Q: The target is small ribosomal subunit protein uS8 from the Parcubacteria group, and the binder is an antibody Fv.

Target: MHDPIADMLISIKNAGNAGKSTAVVPFSKMKETIATVLFQNGFIASYAKKGKKVVKTLELGIAFDGKQPRVANVARVSKPSKRVYIKAAEIKLVKNGYGLLVLSTPKGVMTGAEARKAQVGGEALFKIW

Starting design: VH: QVQLVQSGAEVKKPGASVKVSCKAFGYTFTDYGMHWVRQAPGQGLEWVGWINTDDGETRYAQKFQGRVTMTRDTSISTAYMELSRLRSDDTAVYYCARWYVPGSIEALDYWGQGTMVTVSS VL: DIQMTQSPSSVSASVGDRVTIACQASQSILDYLNWYQQRPGKAPQLLIYKASNLASGVPSRFSGSGSGTDFTLTINSLQPEDFATYYCQQNLRPRGTFGGGTKLEIK

Predicted structure:
């Protein structure tokens, strides 16, 4: 089963573990939206759409806390083979707030904290910490 | 009412270890992370590390890596910081502080009273 | 790493004065900036979170502003209890980097 979101997350984790300053993934609007959320929450250092017309990439700057990568691990929650939806009231902190839950909601892609504040549920995409 | 109560002052010789405790009251201990921050006399605040009170995962400032150990006992809602191979420049007040995240606040909202650790020959 | 620079390192002021304290990040931290107040001999206390939001119980004479790299804490009409040291902290990276502090002394 193809999972472009999982591929993006694994690329970030692997680049960080290898000490690389960037990871490059194939561009999509969903990946760019996810990158915005990750950037706004300090999990990546930057993101940029690169390339020309037909072949576009998303270049992700890897975030570090000193010598350690900011991203220690990732966990896909909803998968193409099995979708996972949660209600606003069911949303919990990830790793005492050190980590992040990302959801796709009717109001857009957002963090668990944002979704709970907005009182919307959605598809639980992944956890990152 | 949220409160963090730390163990009493310690006087140690260089090379010894110290273990400071921080007991939490008035909230569910495992719902929030615990940070440790120190302050040498007349100096600013310096982050030492963090512990996930639920699963015990830790992160330490590079400066302390290999000398600090943070633990917790969830049955008594208590976090611990142990610093080994003490030096005179480890003399400081050591604070525990709760990491509050709900509502996207993300701040150290409650602090312990501090524990003075004096390292002298 | 994100470095936090506070200025001034100290300031003398009188009760009733307006004081502004600056904090600068080495790179953008968006609005992920907290302010703490530490009175002499006491633990720090949260004053402002996310650049401009007052913590519970904090008087309205305190205000915070800024985004990106440049932030300010303003105290209108100083009171005797406001003579303390003020620290900024970035939390875009949860390791928590503190500024060097600004000591506010009575003139």
């Amino acid at each position: 089963m193809h999972d472009p979101i999982a591929d993006m997350l694994i690329s970030i984790k692997n680049a960080g573990n290898a000490g690389k300053s960037t990871a490059v993934v194939p561009f999509s609007k969903m990946k760019e939206t996810i990158a915005t959320v990750l950037f706004q929450n300090g999990f990546i250092a930057s993101y940029a759409k690169k390339g020309k017309k037909v072949v576009k990439t998303l270049e992700l700057g890897i975030a570090f806390d000193g010598k350690q990568p900011r991203v220690a691990n990732v966990a896909r929650v909803s998968k193409p083979s099995k979708r996972v939806y949660i209600k606003a009231a069911e949303i919990k902190l990830v790793k005492n707030g050190y980590g992040l839950l990302v959801l796709s909601t009717p109001k857009g892609v957002m963090t668990g904290a944002e979704a709970r504040k907005a009182q919307v549920g959605g598809e639980a995409l992944f956890k990152i910490w | 009412q949220v409160q963090l109560v730390q163990s009493g002052a310690e006087v140690k010789k260089p090379g010894a270890s110290v273990k400071v405790s921080c007991k939490a009251f008035g909230y569910t201990f495992t719902d929030y992370g615990m940070h440790w921050v120190r302050q040498a006399p007349g100096q600013g605040l310096e982050w030492v590390g963090w512990i996930n009170t639920d699963d015990g995962e830790t992160r330490y400032a590079q400066k302390f890596q290999g000398r600090v150990t943070m633990t917790r006992d969830t049955s008594i809602s208590t976090a611990y910081m142990e610093l080994s191979r003490l030096r005179s420049d480890d003399t400081a007040v050591y604070y525990c502080a709760r990491w509050y995240v709900p509502g996207s606040i993300e701040a150290l909202d409650y602090w312990g009273q501090g524990t003075m650790v004096t390292v002298s020959s | 790493d994100i470095q936090m620079t506070q200025s001034p390192s100290s300031v003398s002021a009188s009760v009733g004065d307006r004081v502004t304290i600056a904090c600068q990040a080495s790179q953008s931290i968006l609005d992920y900036l907290n302010w703490y107040q530490q009175r002499p001999g006491k633990a720090p206390q949260l004053l402002i979170y996310k650049a401009s939001n007052l913590a519970s119980g904090v008087p309205s004479r305190f205000s915070g502003s800024g985004s990106g790299t440049d932030f300010t804490l303003t105290i209108n009409s100083l009171q005797p209890e406001d003579f303390a040291t003020y620290y900024c902290q970035q939390n875009l990276r949860p390791r928590g980097t503190f500024g060097g502090g600004t000591k506010l002394e009575i003139k």

How does this design sit on the target?

A: All structures and outcomes here come from a prediction model, so real binding may differ. Numbering is sequential along each chain; H: and L: mark the antibody's heavy and light chains, and target residues have no prefix.

The heavy chain surrounds a target loop, with hydrogen bonds from H:Thr30, H:Asp31 and H:Thr53 to Asn96, a salt bridge from H:Asp55 to Lys95, and H:Trp50 and H:Arg59 against Tyr98. The light chain covers Gln40, Gly42, Asp65, Gly66 and Arg70. This is the working design until a variant scores above it.

Q: What does L:Arg95Leu do?

A: This CDR-L3 arginine lies against Asp65 and forms a salt bridge with it. The replacement is predicted to be damaging. The variant has no reliable placement on the target, possibly because leucine cannot pair with the aspartate's charge.

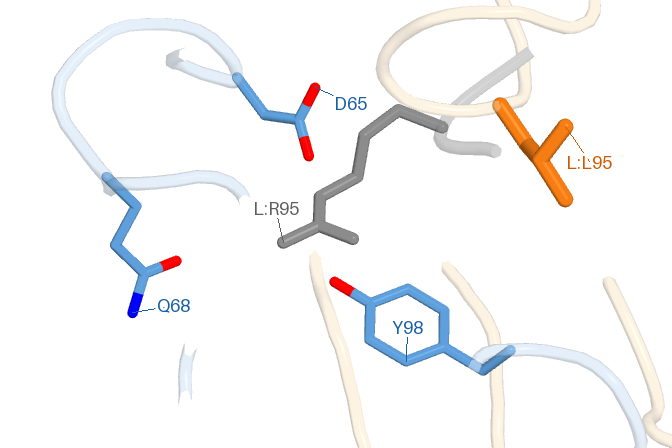
L:Arg95Leu overlaid on the earlier pose near Asp65, Gln68 and Tyr98, with the old side chain gray, the new one orange and target residues blue. The close-ups each come from a single predicted structure, whose polar contacts are dashed; the text follows the consensus of the predictions, so the two can differ.

Q: What about L:Leu30Asn?

A: The leucine, in CDR-L1, rests on Gln40 in a target helix. This variant scores below the working design. Its contacts are uncertain, but a shorter, polar side chain may cover the helix surface less well.

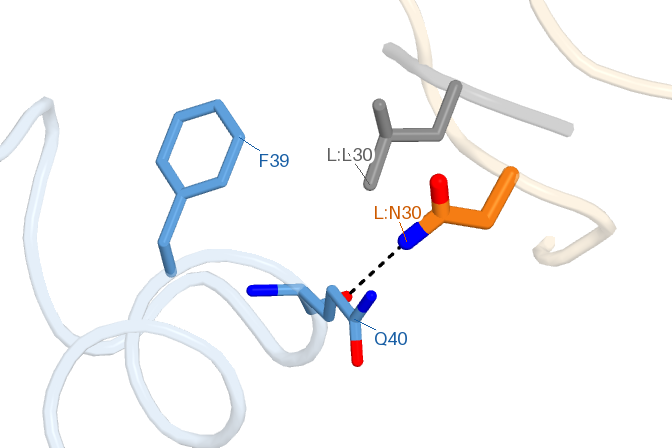
L:Leu30Asn beside Phe39 and Gln40.

Q: And L:Arg93Ile?

A: This CDR-L3 arginine only grazes Gly42, Ala63, Phe64 and Asp65. Isoleucine is predicted to be damaging. No dependable pose emerges, and such faint starting contacts do not explain the loss.

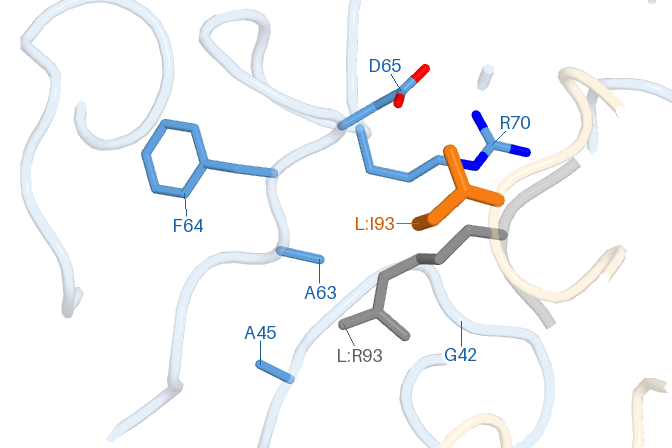
L:Arg93Ile with Gly42, Ala63, Phe64 and Asp65.

Q: How does L:Arg95Trp fare?

A: It removes the arginine paired with Asp65, and it scores below the working design. Where this variant sits is unclear, though the result suggests that aromatic bulk cannot stand in for positive charge.

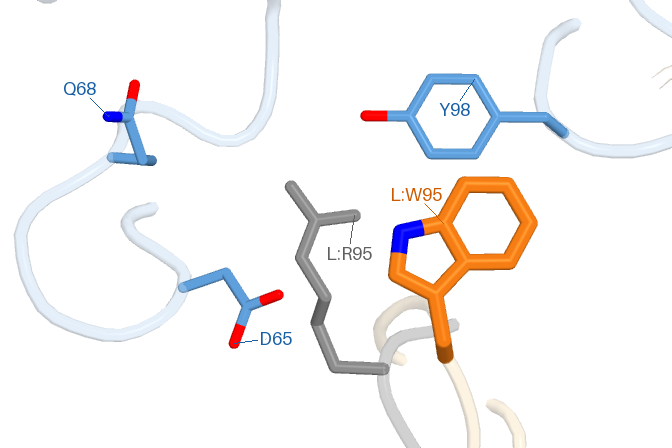
L:Arg95Trp near Asp65, Gln68 and Tyr98.

Q: What happens with H:Val101Gln?

A: The valine, in CDR-H3, nestles against Leu93 and Gly97. Replacing it is predicted to be damaging. The new contacts cannot be assigned with confidence; a longer, polar side chain probably suits the nonpolar Leu93 poorly.

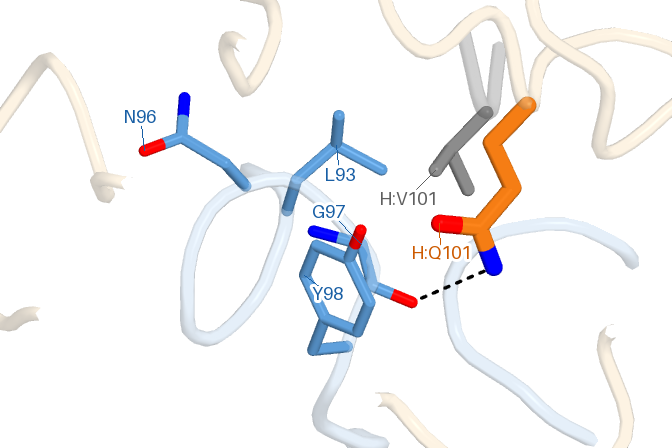
H:Val101Gln among Leu93, Asn96, Gly97 and Tyr98.

Q: What about H:Asn52Ser?

A: This CDR-H2 asparagine lies against Lys95 and Asn96. The variant scores far above the working design and takes its place. Serine makes a hydrogen bond to Asn96, and its smaller size may let the target loop settle more comfortably against CDR-H2.

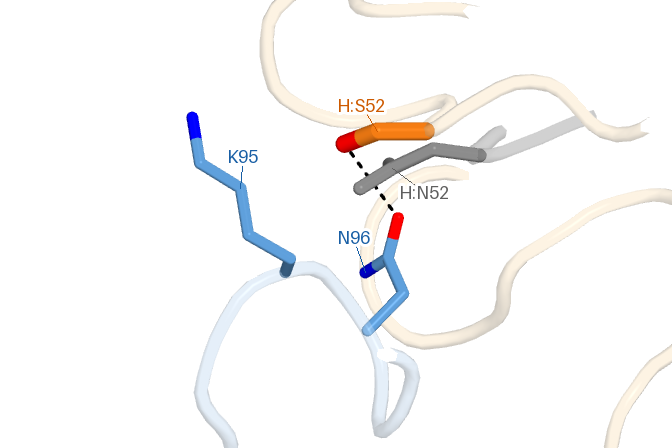
H:Asn52Ser beside Lys95 and Asn96.

Q: And H:Gly33Ala?

A: The glycine, in CDR-H1, just brushes Asn96. Alanine is predicted to be damaging, so glycine stays. The alanine does make fuller contact with Asn96, but its methyl group may crowd a residue already held by hydrogen bonds.

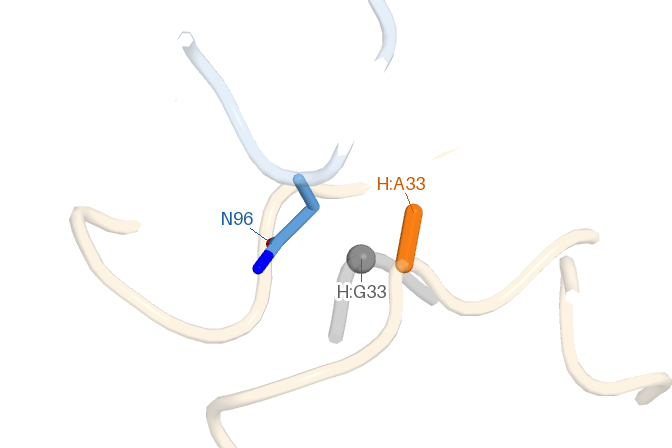
H:Gly33Ala next to Asn96.

Q: What does L:Arg95Ala do?

A: It cuts back the side chain that bridges to Asp65, and the variant scores below the working design. Alanine still touches Asp65 and forms a backbone hydrogen bond with it. L:Arg93 shifts from Asp65 to Ala63, while H:Arg59 and H:Gln62 gain hydrogen bonds to the target backbone. Since leucine, tryptophan and alanine all fall short, the missing salt bridge is the likely common cause.

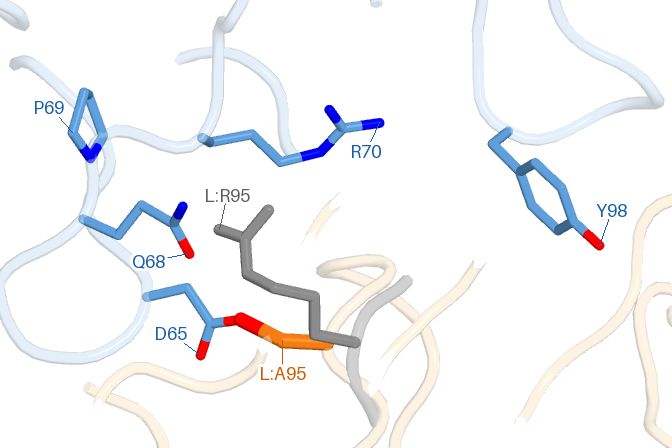
L:Arg95Ala with Asp65, Gln68, Arg70 and Tyr98.

Q: How does L:Leu92Val compare?

A: This CDR-L3 leucine covers Gly42. Valine is predicted to be damaging and is not kept. It only skims Gln40, Asn41 and Gly42, and L:Tyr32 loses its hydrogen bond to Gln40, although H:Arg59 and H:Gln62 gain contacts. Valine is probably too short to fill the space over the glycine.

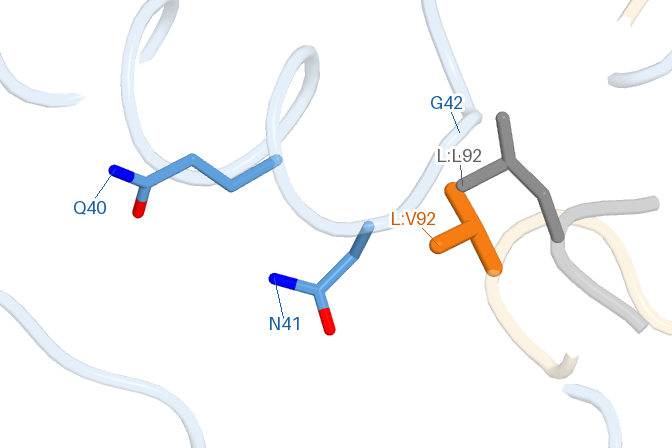
L:Leu92Val facing Gln40, Asn41 and Gly42.

Q: What about H:Pro102Asp/L:Tyr32Lys?

A: The CDR-H3 proline has no lasting contact with the target, while the CDR-L1 tyrosine hydrogen-bonds to the backbone of Gln40. Together the replacements are predicted to be strongly advantageous, and both enter the working design.

H:Asp102 meets Lys117, on a target helix, in a salt bridge. L:Lys32 hardly reaches Gln40 and Asn41, and L:Arg93 loses contacts with Phe64 and Asp65. The new charge pair is a plausible source of the gain, but this variant cannot separate the two replacements.

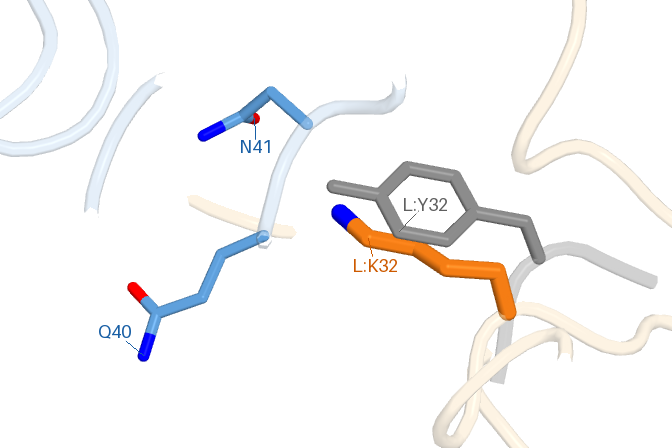
L:Tyr32Lys near Gln40 and Asn41.

Q: And H:Ser104Glu?

A: This serine, also in CDR-H3, makes no consistent target contact. The variant scores above the working design and is carried forward. Glutamate lies against Lys117, taking over that packing from H:Asp102, which keeps its salt bridge. H:Tyr32 also gains contact with Leu93. Greater reach and added negative charge near the lysine probably help.

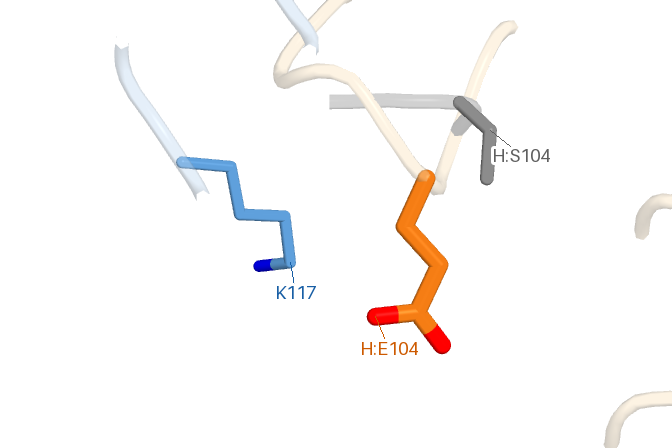
H:Ser104Glu beside Lys117.

Q: What happens with H:Asp102Glu?

A: The aspartate holds the salt bridge to Lys117. Lengthening it is predicted to be damaging, so it stays. Glutamate loses the bridge and only grazes Arg116. As the charge is unchanged, the position of the carboxylate seems to matter.

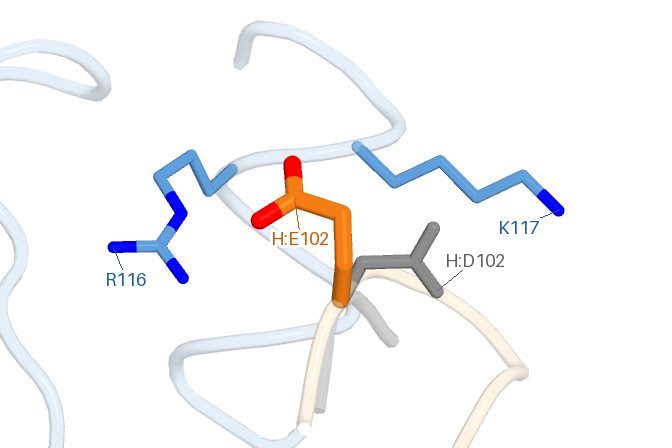
H:Asp102Glu with Arg116 and Lys117.

Q: How does H:Asp102Pro/H:Glu104Gln fare?

A: Both acids engage Lys117, the aspartate by a salt bridge and the glutamate by packing. This variant scores far below the working design and is set aside. Proline finds no stable contact, and glutamine rests on Ala113 instead. H:Tyr32 leaves Leu93 and L:Leu30 leaves Phe39, though H:Glu57 gains a hydrogen bond to Trp129. Losing both partners of Lys117 is the likely cause, with each one's share unknown.

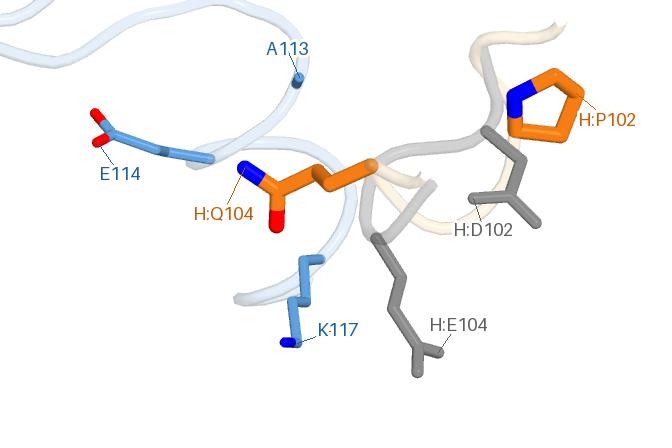
H:Asp102Pro/H:Glu104Gln near Ala113, Glu114 and Lys117, with the earlier binder overlaid on the new pose.

Q: What about H:Ser52Thr?

A: The serine hydrogen-bonds to Asn96. Threonine is predicted to be tolerated, scoring about level with the working design, which keeps serine. Threonine leans on Lys95 without that hydrogen bond; H:Asp54 also loses a backbone hydrogen bond to Asn96, while H:Asp102 regains packing with Lys117. Serine's advantage over asparagine may therefore owe more to compactness than to its particular bond.

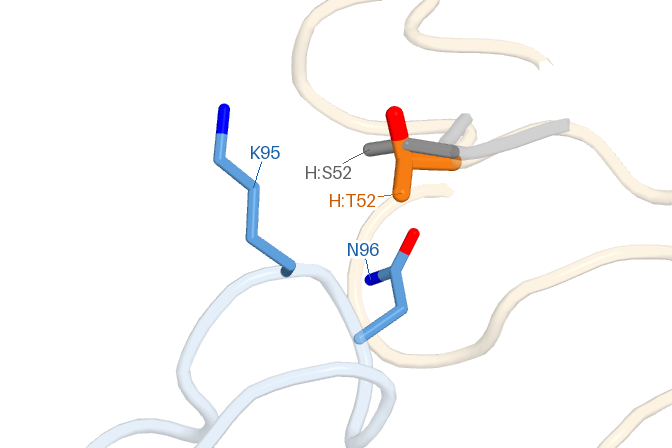
H:Ser52Thr beside Lys95 and Asn96.

Q: Which design is best overall?

A: The one carrying H:Asn52Ser/H:Pro102Asp/H:Ser104Glu/L:Tyr32Lys. It scores far above the start, and its interface is predicted with confidence.

Final design: VH: QVQLVQSGAEVKKPGASVKVSCKAFGYTFTDYGMHWVRQAPGQGLEWVGWISTDDGETRYAQKFQGRVTMTRDTSISTAYMELSRLRSDDTAVYYCARWYVDGEIEALDYWGQGTMVTVSS VL: DIQMTQSPSSVSASVGDRVTIACQASQSILDKLNWYQQRPGKAPQLLIYKASNLASGVPSRFSGSGSGTDFTLTINSLQPEDFATYYCQQNLRPRGTFGGGTKLEIK

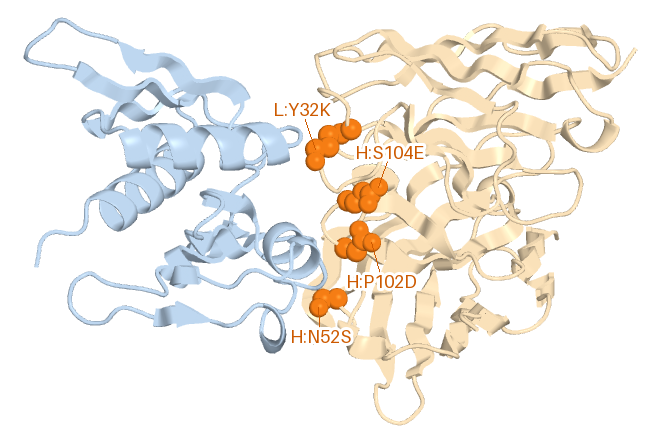
The whole final complex, with the target pale blue, the binder pale orange and side chains that differ from the start as orange spheres.

Q: What does this target want from a binder?

A: The predictions favor a close fit around the loop from Leu93 to Tyr98. That means a compact serine or threonine at H:52, glycine at H:33 and nonpolar valine at H:101. In the modelled complex, CDR-H1 and CDR-H2 also hydrogen-bond to Asn96, H:Asp55 and H:Glu57 pair with Lys95, and H:Trp50, H:Arg59 and L:Pro94 meet Tyr98, though no variant tests these five residues.

Beyond that loop, they favor complementary charges: aspartate at H:102 and glutamate at H:104 for Lys117, and arginine at L:95 for Asp65. Leucines at L:30 and L:92 cover Phe39, Gln40 and Gly42, and L:Arg93, which finally hydrogen-bonds to the backbones of Gly42 and Phe64, is preferred to isoleucine.

They disfavor removing the charged partners, lengthening the acid at H:102, crowding Asn96, and swapping the nonpolar contacts for shorter or more polar side chains.